# Charges, Helices and a Loop: An Antibody Meets a DUF2383 Protein

How does one antibody complement a surface that is acidic in one place, basic in another and greasy in a third? That is the problem posed by our target, a bacterial DUF2383 domain-containing protein. Covering a charged group strips away its water, so it needs a partner in return, while a nonpolar patch needs a matching shape.

Here is the target: MTNDHTINLLRECSAGAKMAARSIDEVMGKVKDESLAKTLAASRENHEKLGDETRKELEARGSKTAEPALMAKGMSWMKTNMTLAVGADDAAIADLITDGCTMGIKSLSRYVNKNPEAEHKAKSLANSLVGLEEKLAHDLRAYL

And here are our starting heavy and light variable domains: VH: QITLKESGPTLVKPTQTLTLTCTVSGFSLRSYSVHWIRQPPGKALEWLGVILRKGAVFYNAAFMSRLTITKDNSKNQVVLTMNNMDPVDTATYYCARWDVGLMVLDYWGQGTLVTVSS VL: DIQMTQSPSSLSASVGDRVTITCKASQDIDDDLAWYQQKPGKAPKLLIYDADKRFTGVPDRFSGSGYGTDFTFTISSLQPEDIATYFCQQADFYLTTFGQGTKLEIK

The predicted pose of the binder on its target:
């Protein structure tokens, strides 16, 4: 049977992927540069796909996506910060998302370390999410 | 040496607009975000808002209708404007530098007491 | 909105005593919690970040612990210069919330 470490890691990956996609959604309407918008849209799509894959892995193990306390924190931040940002141009949006990526990498890495007995699939999905955050931060450098 | 210093009036009348200036040295406003925090006498710290490196601003929702935070990177200045002051706004006002990696306020100004009184 | 509840609101202790102050978050904040010292008439000064890490130049007698919602700050052997108010702080990214503070006095 699936151990707690696997479920914990899958839930945090689902929460992280949802948070990243919603962060992009919150700012997409404010983005003016078409190249930046395409970069964010591609990243949003990849986060959605990874979120869907983590949800399916949870369901296969008799679990459902849960909103852990960290996801509730992330959702509160996204709603409050992104809708209340004043005077954000494309460079400020890129800078803000880069900070979010850095925080996401830190949080996900902590969760991998806290769940060393997780199944390989769950660890692989977590590392894929870290990779998406790293790629987005890298791609945003051109817009800083 | 990293410093922040708040300056502006120490006495304002009810309904007036407060303008405070935070002058920074030893770091660039292009590289660090700056927060405004206040402390009513004998009471807890209250976060007011932050201006980010690229100029976006986040405000505490409770003060948002009355606050404006701006900056001039070349003058090393961050400016707080607070409209419609009331005696309950009497407090020491601080600016502080944000370390985004640690999520802490690592350097603070000495603060300036603003009294709101008839 | 994350609320920080700090206790006690004040305490009095003797030089050499072990002092413990607690902070509770209304939601899980991992270890994203800092502790500050504010001496009378002065600005706050950072002591602890990430719940348990001492900032540069902070004496070893200051320590922190906790994860999730319950956090503890400890002074292992109280010194006369430690008279201050102590605050916890969390940040939801850029949204910053402070505890109410604990006023520490020496008997």
């Amino acid at each position: 049977m699936t151990n707690d470490h696997t479920i914990n890691l899958l839930r945090e990956c689902s929460a992280g992927a949802k948070m990243a996609a919603r962060s992009i959604d919150e700012v997409m309407g404010k983005v003016k540069d078409e190249s930046l918008a395409k970069t964010l849209a591609a990243s949003r799509e990849n986060h959605e796909k990874l979120g869907d894959e983590t949800r399916k892995e949870l369901e296969a193990r008799g679990s459902k996506t849960a909103e852990p306390a960290l996801m509730a924190k992330g959702m509160s931040w996204m709603k409050t910060n992104m809708t209340l940002a004043v005077g954000a141009d494309d460079a400020a949006i890129a800078d803000l998302i880069t900070d979010g990526c850095t925080m996401g990498i830190k949080s996900l890495s902590r969760y991998v370390n806290k769940n060393p007995e997780a199944e390989h699939k769950a660890k692989s999905l977590a590392n894929s999410l870290v990779g998406l955050e790293e790629k987005l931060a890298h791609d945003l450098r051109a817009y800083l | 040496q990293i410093t922040l210093k708040e300056s502006g009036p120490t006495l304002v009348k009810p309904t007036q607009t407060l303008t405070l200036t935070c002058t920074v040295s030893g770091f660039s406003l292009r590289s660090y975000s700056v927060h405004w925090i206040r402390q009513p006498p004998g009471k807890a710290l209250e976060w007011l808002g932050v201006i980010l490196r690229k100029g976006a601003v986040f405000y505490n929702a409770a003060f948002m209708s009355r606050l404006t935070i701006t900056k001039d990177n070349s003058k090393n200045q961050v400016v707080l404007t607070m409209n419609n002051m009331d005696p309950v706004d009497t407090a020491t006002y601080y600016c502080a530098r944000w370390d985004v990696g640690l999520m802490v306020l690592d350097y603070w100004g000495q603060g300036t007491l603003v009294t709101v009184s008839s | 909105d994350i609320q920080m509840t700090q206790s006690p609101s004040s305490l009095s202790a003797s030089v050499g005593d072990r002092v413990t102050i607690t902070c509770k978050a209304s939601q899980d904040i991992d270890d994203d919690l800092a502790w500050y010292q504010q001496k009378p008439g002065k600005a706050p000064k950072l002591l602890i970040y990430d719940a348990d890490k001492r900032f540069t130049g902070v004496p070893d007698r200051f320590s922190g612990s906790g994860y999730g919602t319950d956090f503890t700050f400890t002074i292992s052997s109280l010194q006369p210069e430690d008279i201050a108010t102590y605050f916890c702080q969390q940040a939801d990214f850029y949204l910053t919330t402070f505890g109410q503070g604990t006023k520490l006095e020496i008997k």

Nothing here is measured in a lab: every structure and every outcome is computed. Numbering runs sequentially along each chain, and binder residues are marked heavy or light. Each trial adds substitutions to the best design so far, which we call the reference.

## Trial 1

Judged against the reference, heavy R53L, A56G and Y59L confer greatly diminished predicted binding.

All three sit in CDR-H2. Heavy R53 forms salt bridges with target D95 and D99, while heavy A56 and Y59 rest against target A88 and V86, respectively. The variant cannot be placed reliably, so we reason from the old contacts. Leucine cannot pair with two carboxylates, a plausible cost, though the other substitutions may contribute. We keep the starting design.

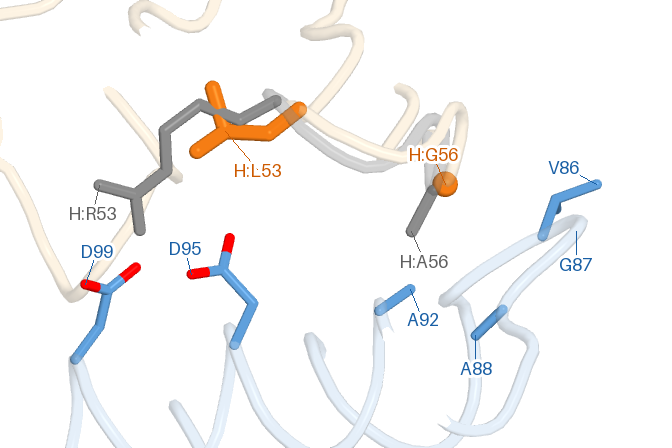
Heavy R53L and A56G, laid onto the reference pose near target A88, D95 and D99, with old side chains gray, new ones orange and target residues blue. The close-ups each come from a single predicted structure, whose polar contacts are dashed; the discussion ignores those that don't recur across predictions.

## Trial 2

Were the binder to take on heavy V57M with light D92Q and F93M, the predicted result would be a loss of binding.

Light F93, in CDR-L3, lies against target W77, L96, D99, G100 and M103, while light D92 only grazes target W77 and N81. Heavy V57 bonds to target V86 backbone to backbone, which methionine could also do. The new contacts are uncertain, but we might suspect the exchange of a flat ring for a flexible chain. The reference stands.

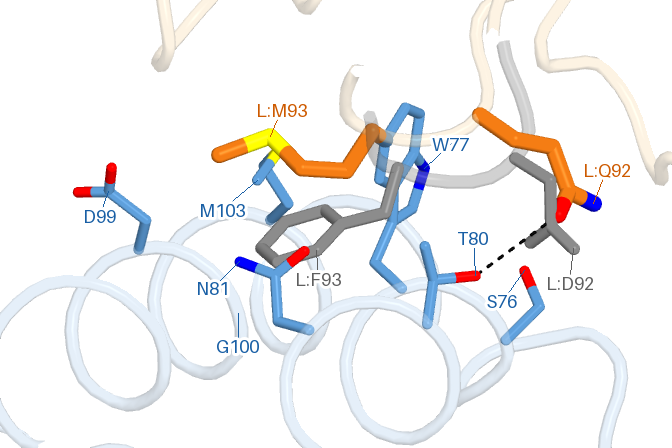
Light F93M and D92Q beside target W77, N81, G100 and M103.

## Trial 3

The computed verdict on heavy R53Q with Y59F: binding is much worsened.

Glutamine can donate hydrogen bonds, but it lacks the charge that arginine offers target D95 and D99. Phenylalanine keeps a ring to set against target V86, dropping only the hydroxyl. That makes the missing charge the likelier cause, although we have no dependable pose to confirm it. Neither substitution is kept.

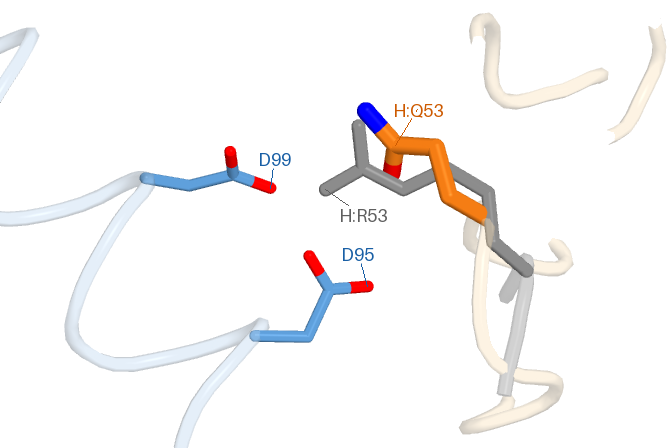
Heavy R53Q with target D95 and D99.

## Trial 4

Under light D92F, F93I and L95K, predicted binding is severely impaired.

In CDR-L3, the ring that covers target W77 and M103 becomes a smaller, branched side chain, and its acidic neighbor becomes aromatic. Light L95, which leans on target N81, gives way to a charge that may be costly to bury. The binding geometry is unresolved, and we cannot separate these effects. We return to the reference.

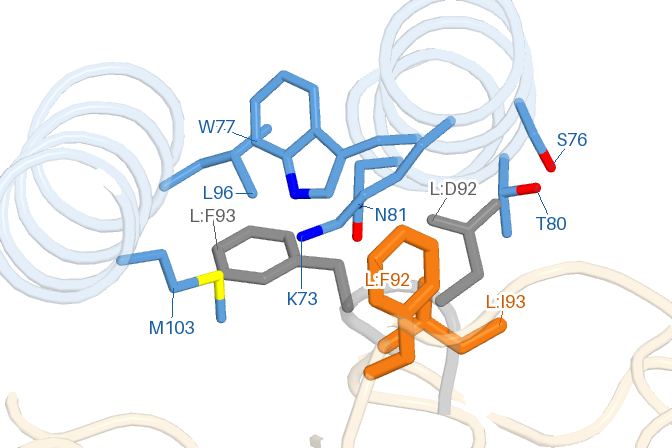
Light F93I and D92F near target W77, N81, L96 and M103.

## Trial 5

Compared with the reference, light D92L and Y94W are expected to weaken binding sharply.

Light Y94 does two jobs, touching target L96 and hydrogen bonding to target D99. Tryptophan is bulkier and holds its donor elsewhere, so it may be unable to do both. Leucine, meanwhile, removes a polar group near target N81. No convincing arrangement emerges for the variant, and we leave it behind.

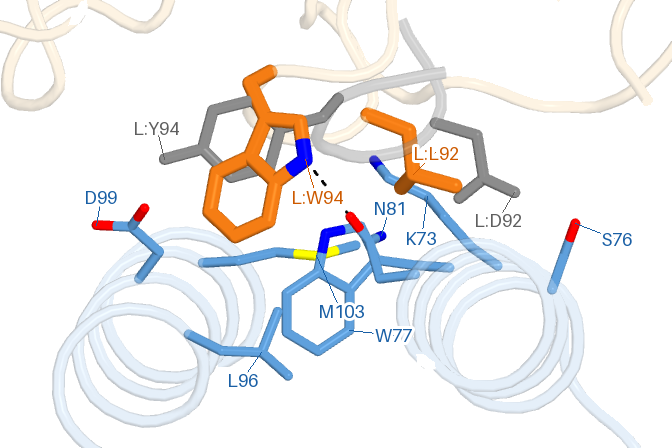
Light Y94W and D92L with target W77, N81, L96 and D99.

## Trial 6

If the binder took on heavy R53E with light I29L and D30Q, we would expect a large loss of binding.

The two CDR-L1 residues are peripheral in the reference: light I29 brushes target K73, and light D30 brushes target S107 and Y111. Heavy R53E, however, reverses the charge facing target D95 and D99. Repulsion is the natural inference, though the variant's position is uncertain. The reference is unchanged.

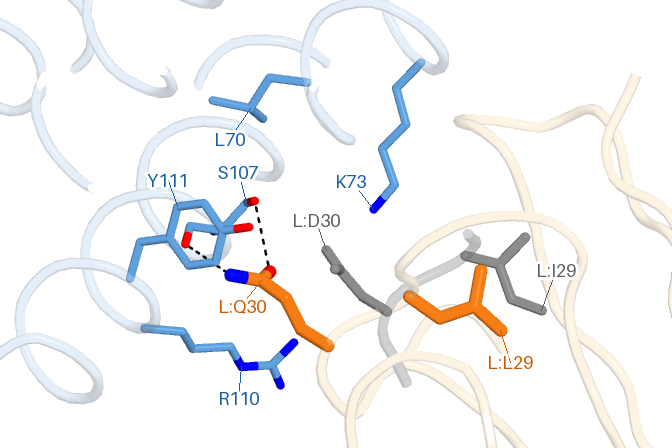
Light D30Q and I29L near target K73, S107 and Y111.

## Trial 7

For heavy A56V, F58S and V100K, the predicted verdict is worsened binding.

Heavy F58 covers target N81, A85 and L96, and serine is probably too small and polar to replace it. Valine adds branching beside target A88. In CDR-H3, heavy V100 touches target D99, so lysine might look attractive there. But we have no trustworthy structure showing a salt bridge, and any benefit is hidden in the combined result. None of the three carries forward.

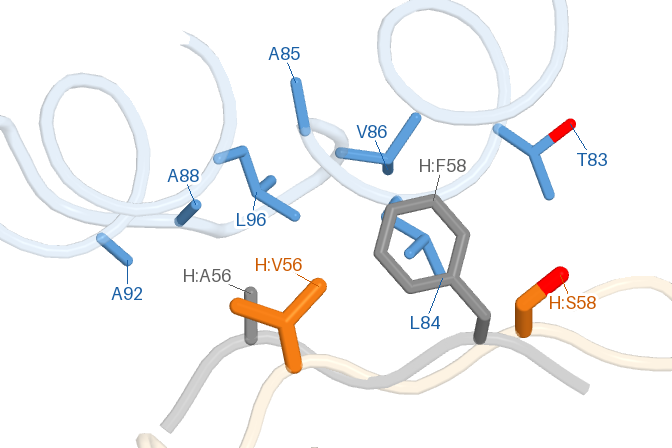
Heavy A56V and F58S beside target A85, A88 and L96.

## Trial 8

With heavy A56Y and Y59I plus light D28W, modelled binding is strongly impaired.

Tyrosine demands far more room than alanine beside target A88, and isoleucine removes the ring next to target V86. Tryptophan adds bulk where light D28 only skims target L70 and K73. Crowding is one possibility, but the complex is too uncertain to locate a clash. We stay with the starting design.

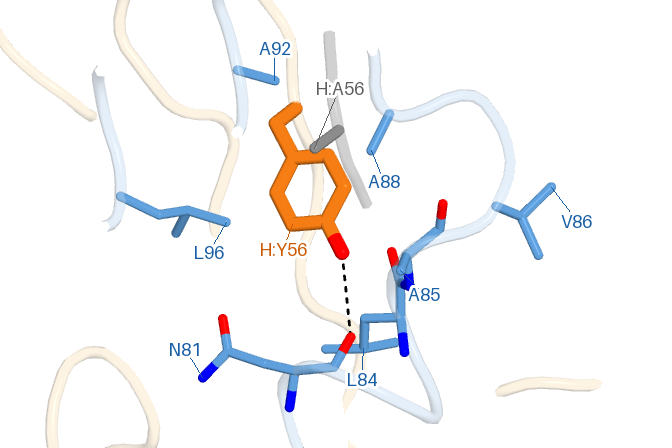
Heavy A56Y among target A85, V86, A88 and A92.

## Trial 9

Set against the reference, heavy F58V and light L95T confer much weaker predicted binding.

Both original residues touch target N81, and heavy F58 also reaches target A85 and L96. Both replacements are shorter. Without a reliable pose, we can only infer that shrinking the two together leaves this patch poorly filled. The reference holds.

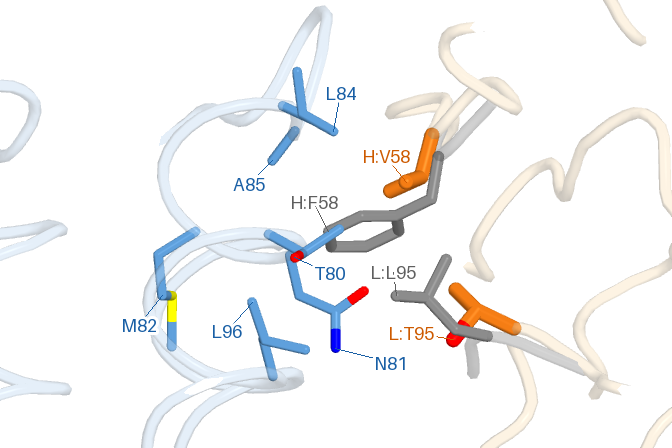
Heavy F58V and light L95T, laid onto the reference pose near target N81, L84, A85 and L96.

## Trial 10

Were the binder to adopt heavy W98F and light D31E, the predicted result would be an improvement in binding.

Light D31, in CDR-L1, forms a salt bridge with target R110. Glutamate keeps that bridge, lies against the arginine and also pairs with target K114. One extra methylene apparently lets the same charge reach further. Nearby, light D28 settles against target L70.

Heavy position 98, in CDR-H3, has no consistent target contact with either ring. The contacts therefore point to the glutamate, though we cannot exclude an indirect effect of heavy W98F. Both substitutions enter the new reference.

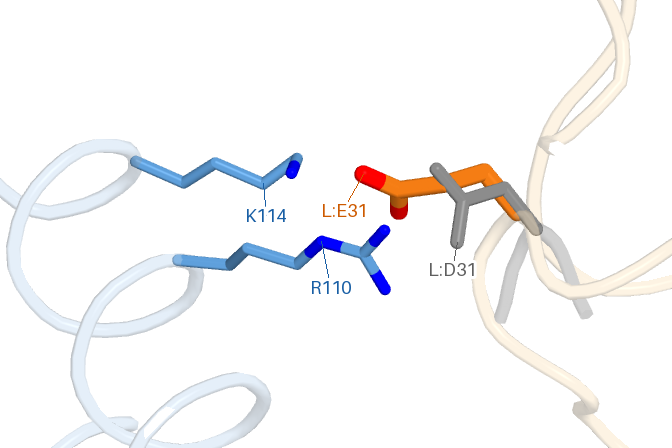
Light D31E with target R110 and K114.

## Trial 11

The computed verdict on heavy V57G with light D50Y: binding is far worse.

In our current reference, light D50 of CDR-L2 pairs with target K106 and R110. Tyrosine offers these cations a bulky ring in place of an opposite charge. Glycine could retain the backbone bond from heavy V57 to target V86, but may make that segment too flexible. The variant has no well-defined placement, so both explanations remain open. We keep the trial 10 design.

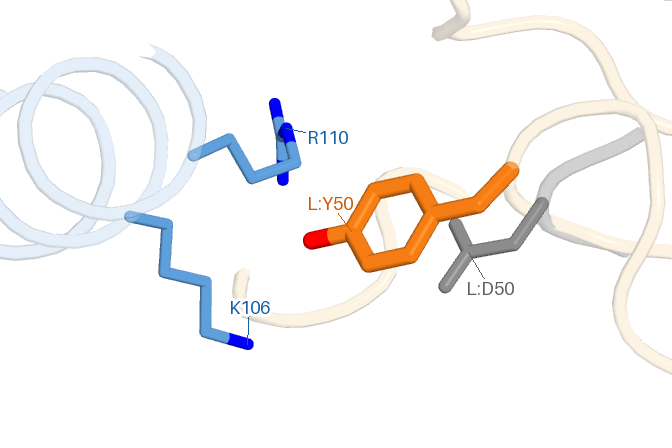
Light D50Y with target K106 and R110.

## Trial 12

Under heavy A56H with light D92Y and F93L, predicted binding is greatly impaired.

In the reference, light D92 makes a backbone hydrogen bond with target W77, and light F93 spans target W77, D99, G100 and M103. Leucine keeps the greasiness but loses the flat face, while the other two substitutions introduce rings where small residues sit, including beside target A88. Poor shape matching is plausible, although the new contacts cannot be trusted. The reference stays.

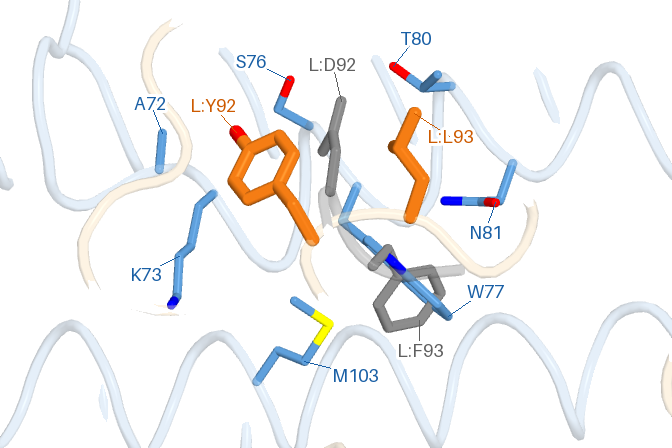
Light F93L and D92Y near target W77, T80, N81 and M103.

## Trial 13

Judged against the reference, heavy F58L with light D32G and F93Y confers sharply diminished predicted binding.

Here we can see the binder shift. Light Y93 hydrogen bonds to target S76 and touches W77 and T80, leaving target D99, G100 and M103 behind. Glycine gives up the salt bridges from light D32 to target K73 and R110. Heavy L58 retains target N81, L84 and A85 but loses W77 and L96.

New contacts form elsewhere, including light L95 against target L84, yet apparently do not compensate. The added hydroxyl may displace the ring, or the missing salt bridges may let the binder slide. We keep none of these substitutions.

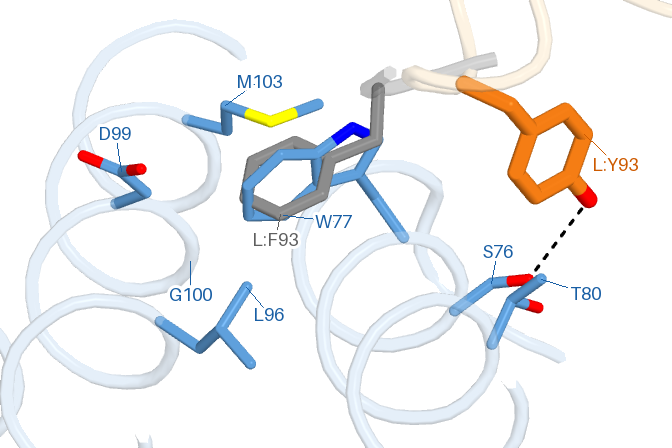
Light F93Y with target S76, W77, T80, D99, G100 and M103.

## Trial 14

Were the binder to take on heavy A56L and F58I with light I29V, the predicted result would be a large improvement in binding.

Where alanine touches only target A88, heavy L56 reaches A85, A88 and A92. Heavy I58 keeps target N81, L84 and A85 while releasing W77 and L96. Around them, heavy Y59 gains a backbone-to-backbone hydrogen bond with target L84, heavy M64 in the framework meets that same leucine, and heavy K54 reaches target L144. Light V29 makes no persistent contact, and light D28 lets go of target L70.

We can infer that redistributing nonpolar bulk seats CDR-H2 more closely against the target loop. But notice that heavy L58 in trial 13 touches the same residues as heavy I58, so those contacts alone cannot explain the gain. The three substitutions share the credit, and all carry forward.

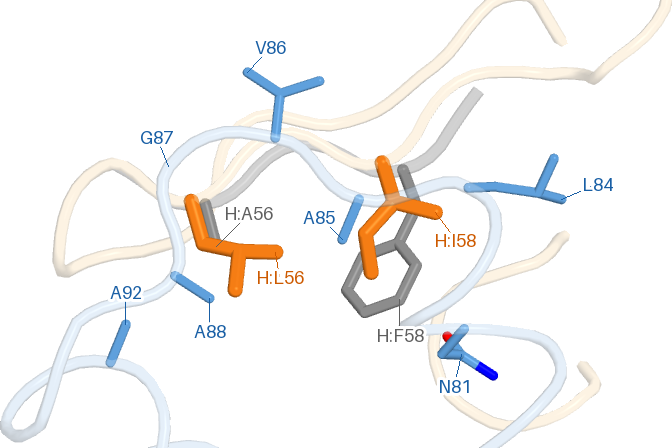
Heavy F58I and A56L beside target N81, L84, A85, A88 and A92.

## What this target asks of a binder

The trial 14 design is our best overall, with predicted binding far better than at the start. It carries heavy A56L, F58I and W98F, together with light I29V and D31E.

Here is its sequence: VH: QITLKESGPTLVKPTQTLTLTCTVSGFSLRSYSVHWIRQPPGKALEWLGVILRKGLVIYNAAFMSRLTITKDNSKNQVVLTMNNMDPVDTATYYCARFDVGLMVLDYWGQGTLVTVSS VL: DIQMTQSPSSLSASVGDRVTITCKASQDVDEDLAWYQQKPGKAPKLLIYDADKRFTGVPDRFSGSGYGTDFTFTISSLQPEDIATYFCQQADFYLTTFGQGTKLEIK

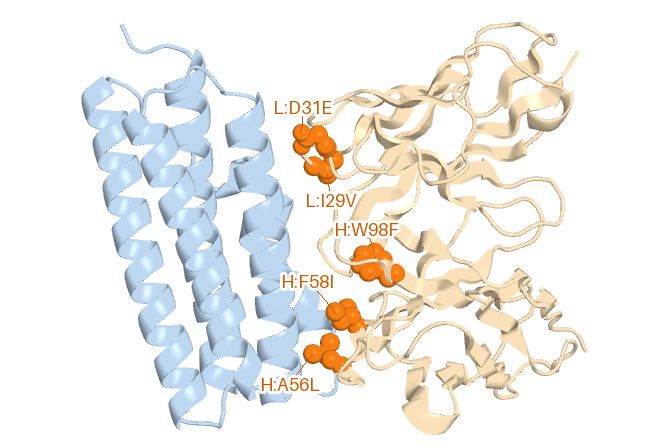
The whole final complex, with the target pale blue, the binder pale orange and side chains that differ from the start as orange spheres.

So how is our chemical problem answered? Because every trial combines substitutions, the lessons for single positions are inferences. For the charged patches, the predictions favor arginine at heavy 53, facing target D95 and D99, and acids at light 31, 32 and 50, facing the cluster of target K106, R110 and K114. Glutamate offers useful reach at light 31.

On the helices, they favor phenylalanine at light 93, against target W77 and M103, and tyrosine at light 94, bonding to target D99. Light D92 and L95 complete that patch around target T80 and N81. Along the target loop, they favor leucine at heavy 56 together with isoleucine at heavy 58, with heavy V57 and Y59 supplying backbone hydrogen bonds.

And what should we avoid? The predictions discourage removing or reversing the paired charges, replacing the CDR-L3 aromatics even with close relatives, putting a ring at heavy 56, or shrinking heavy 58 to valine or serine.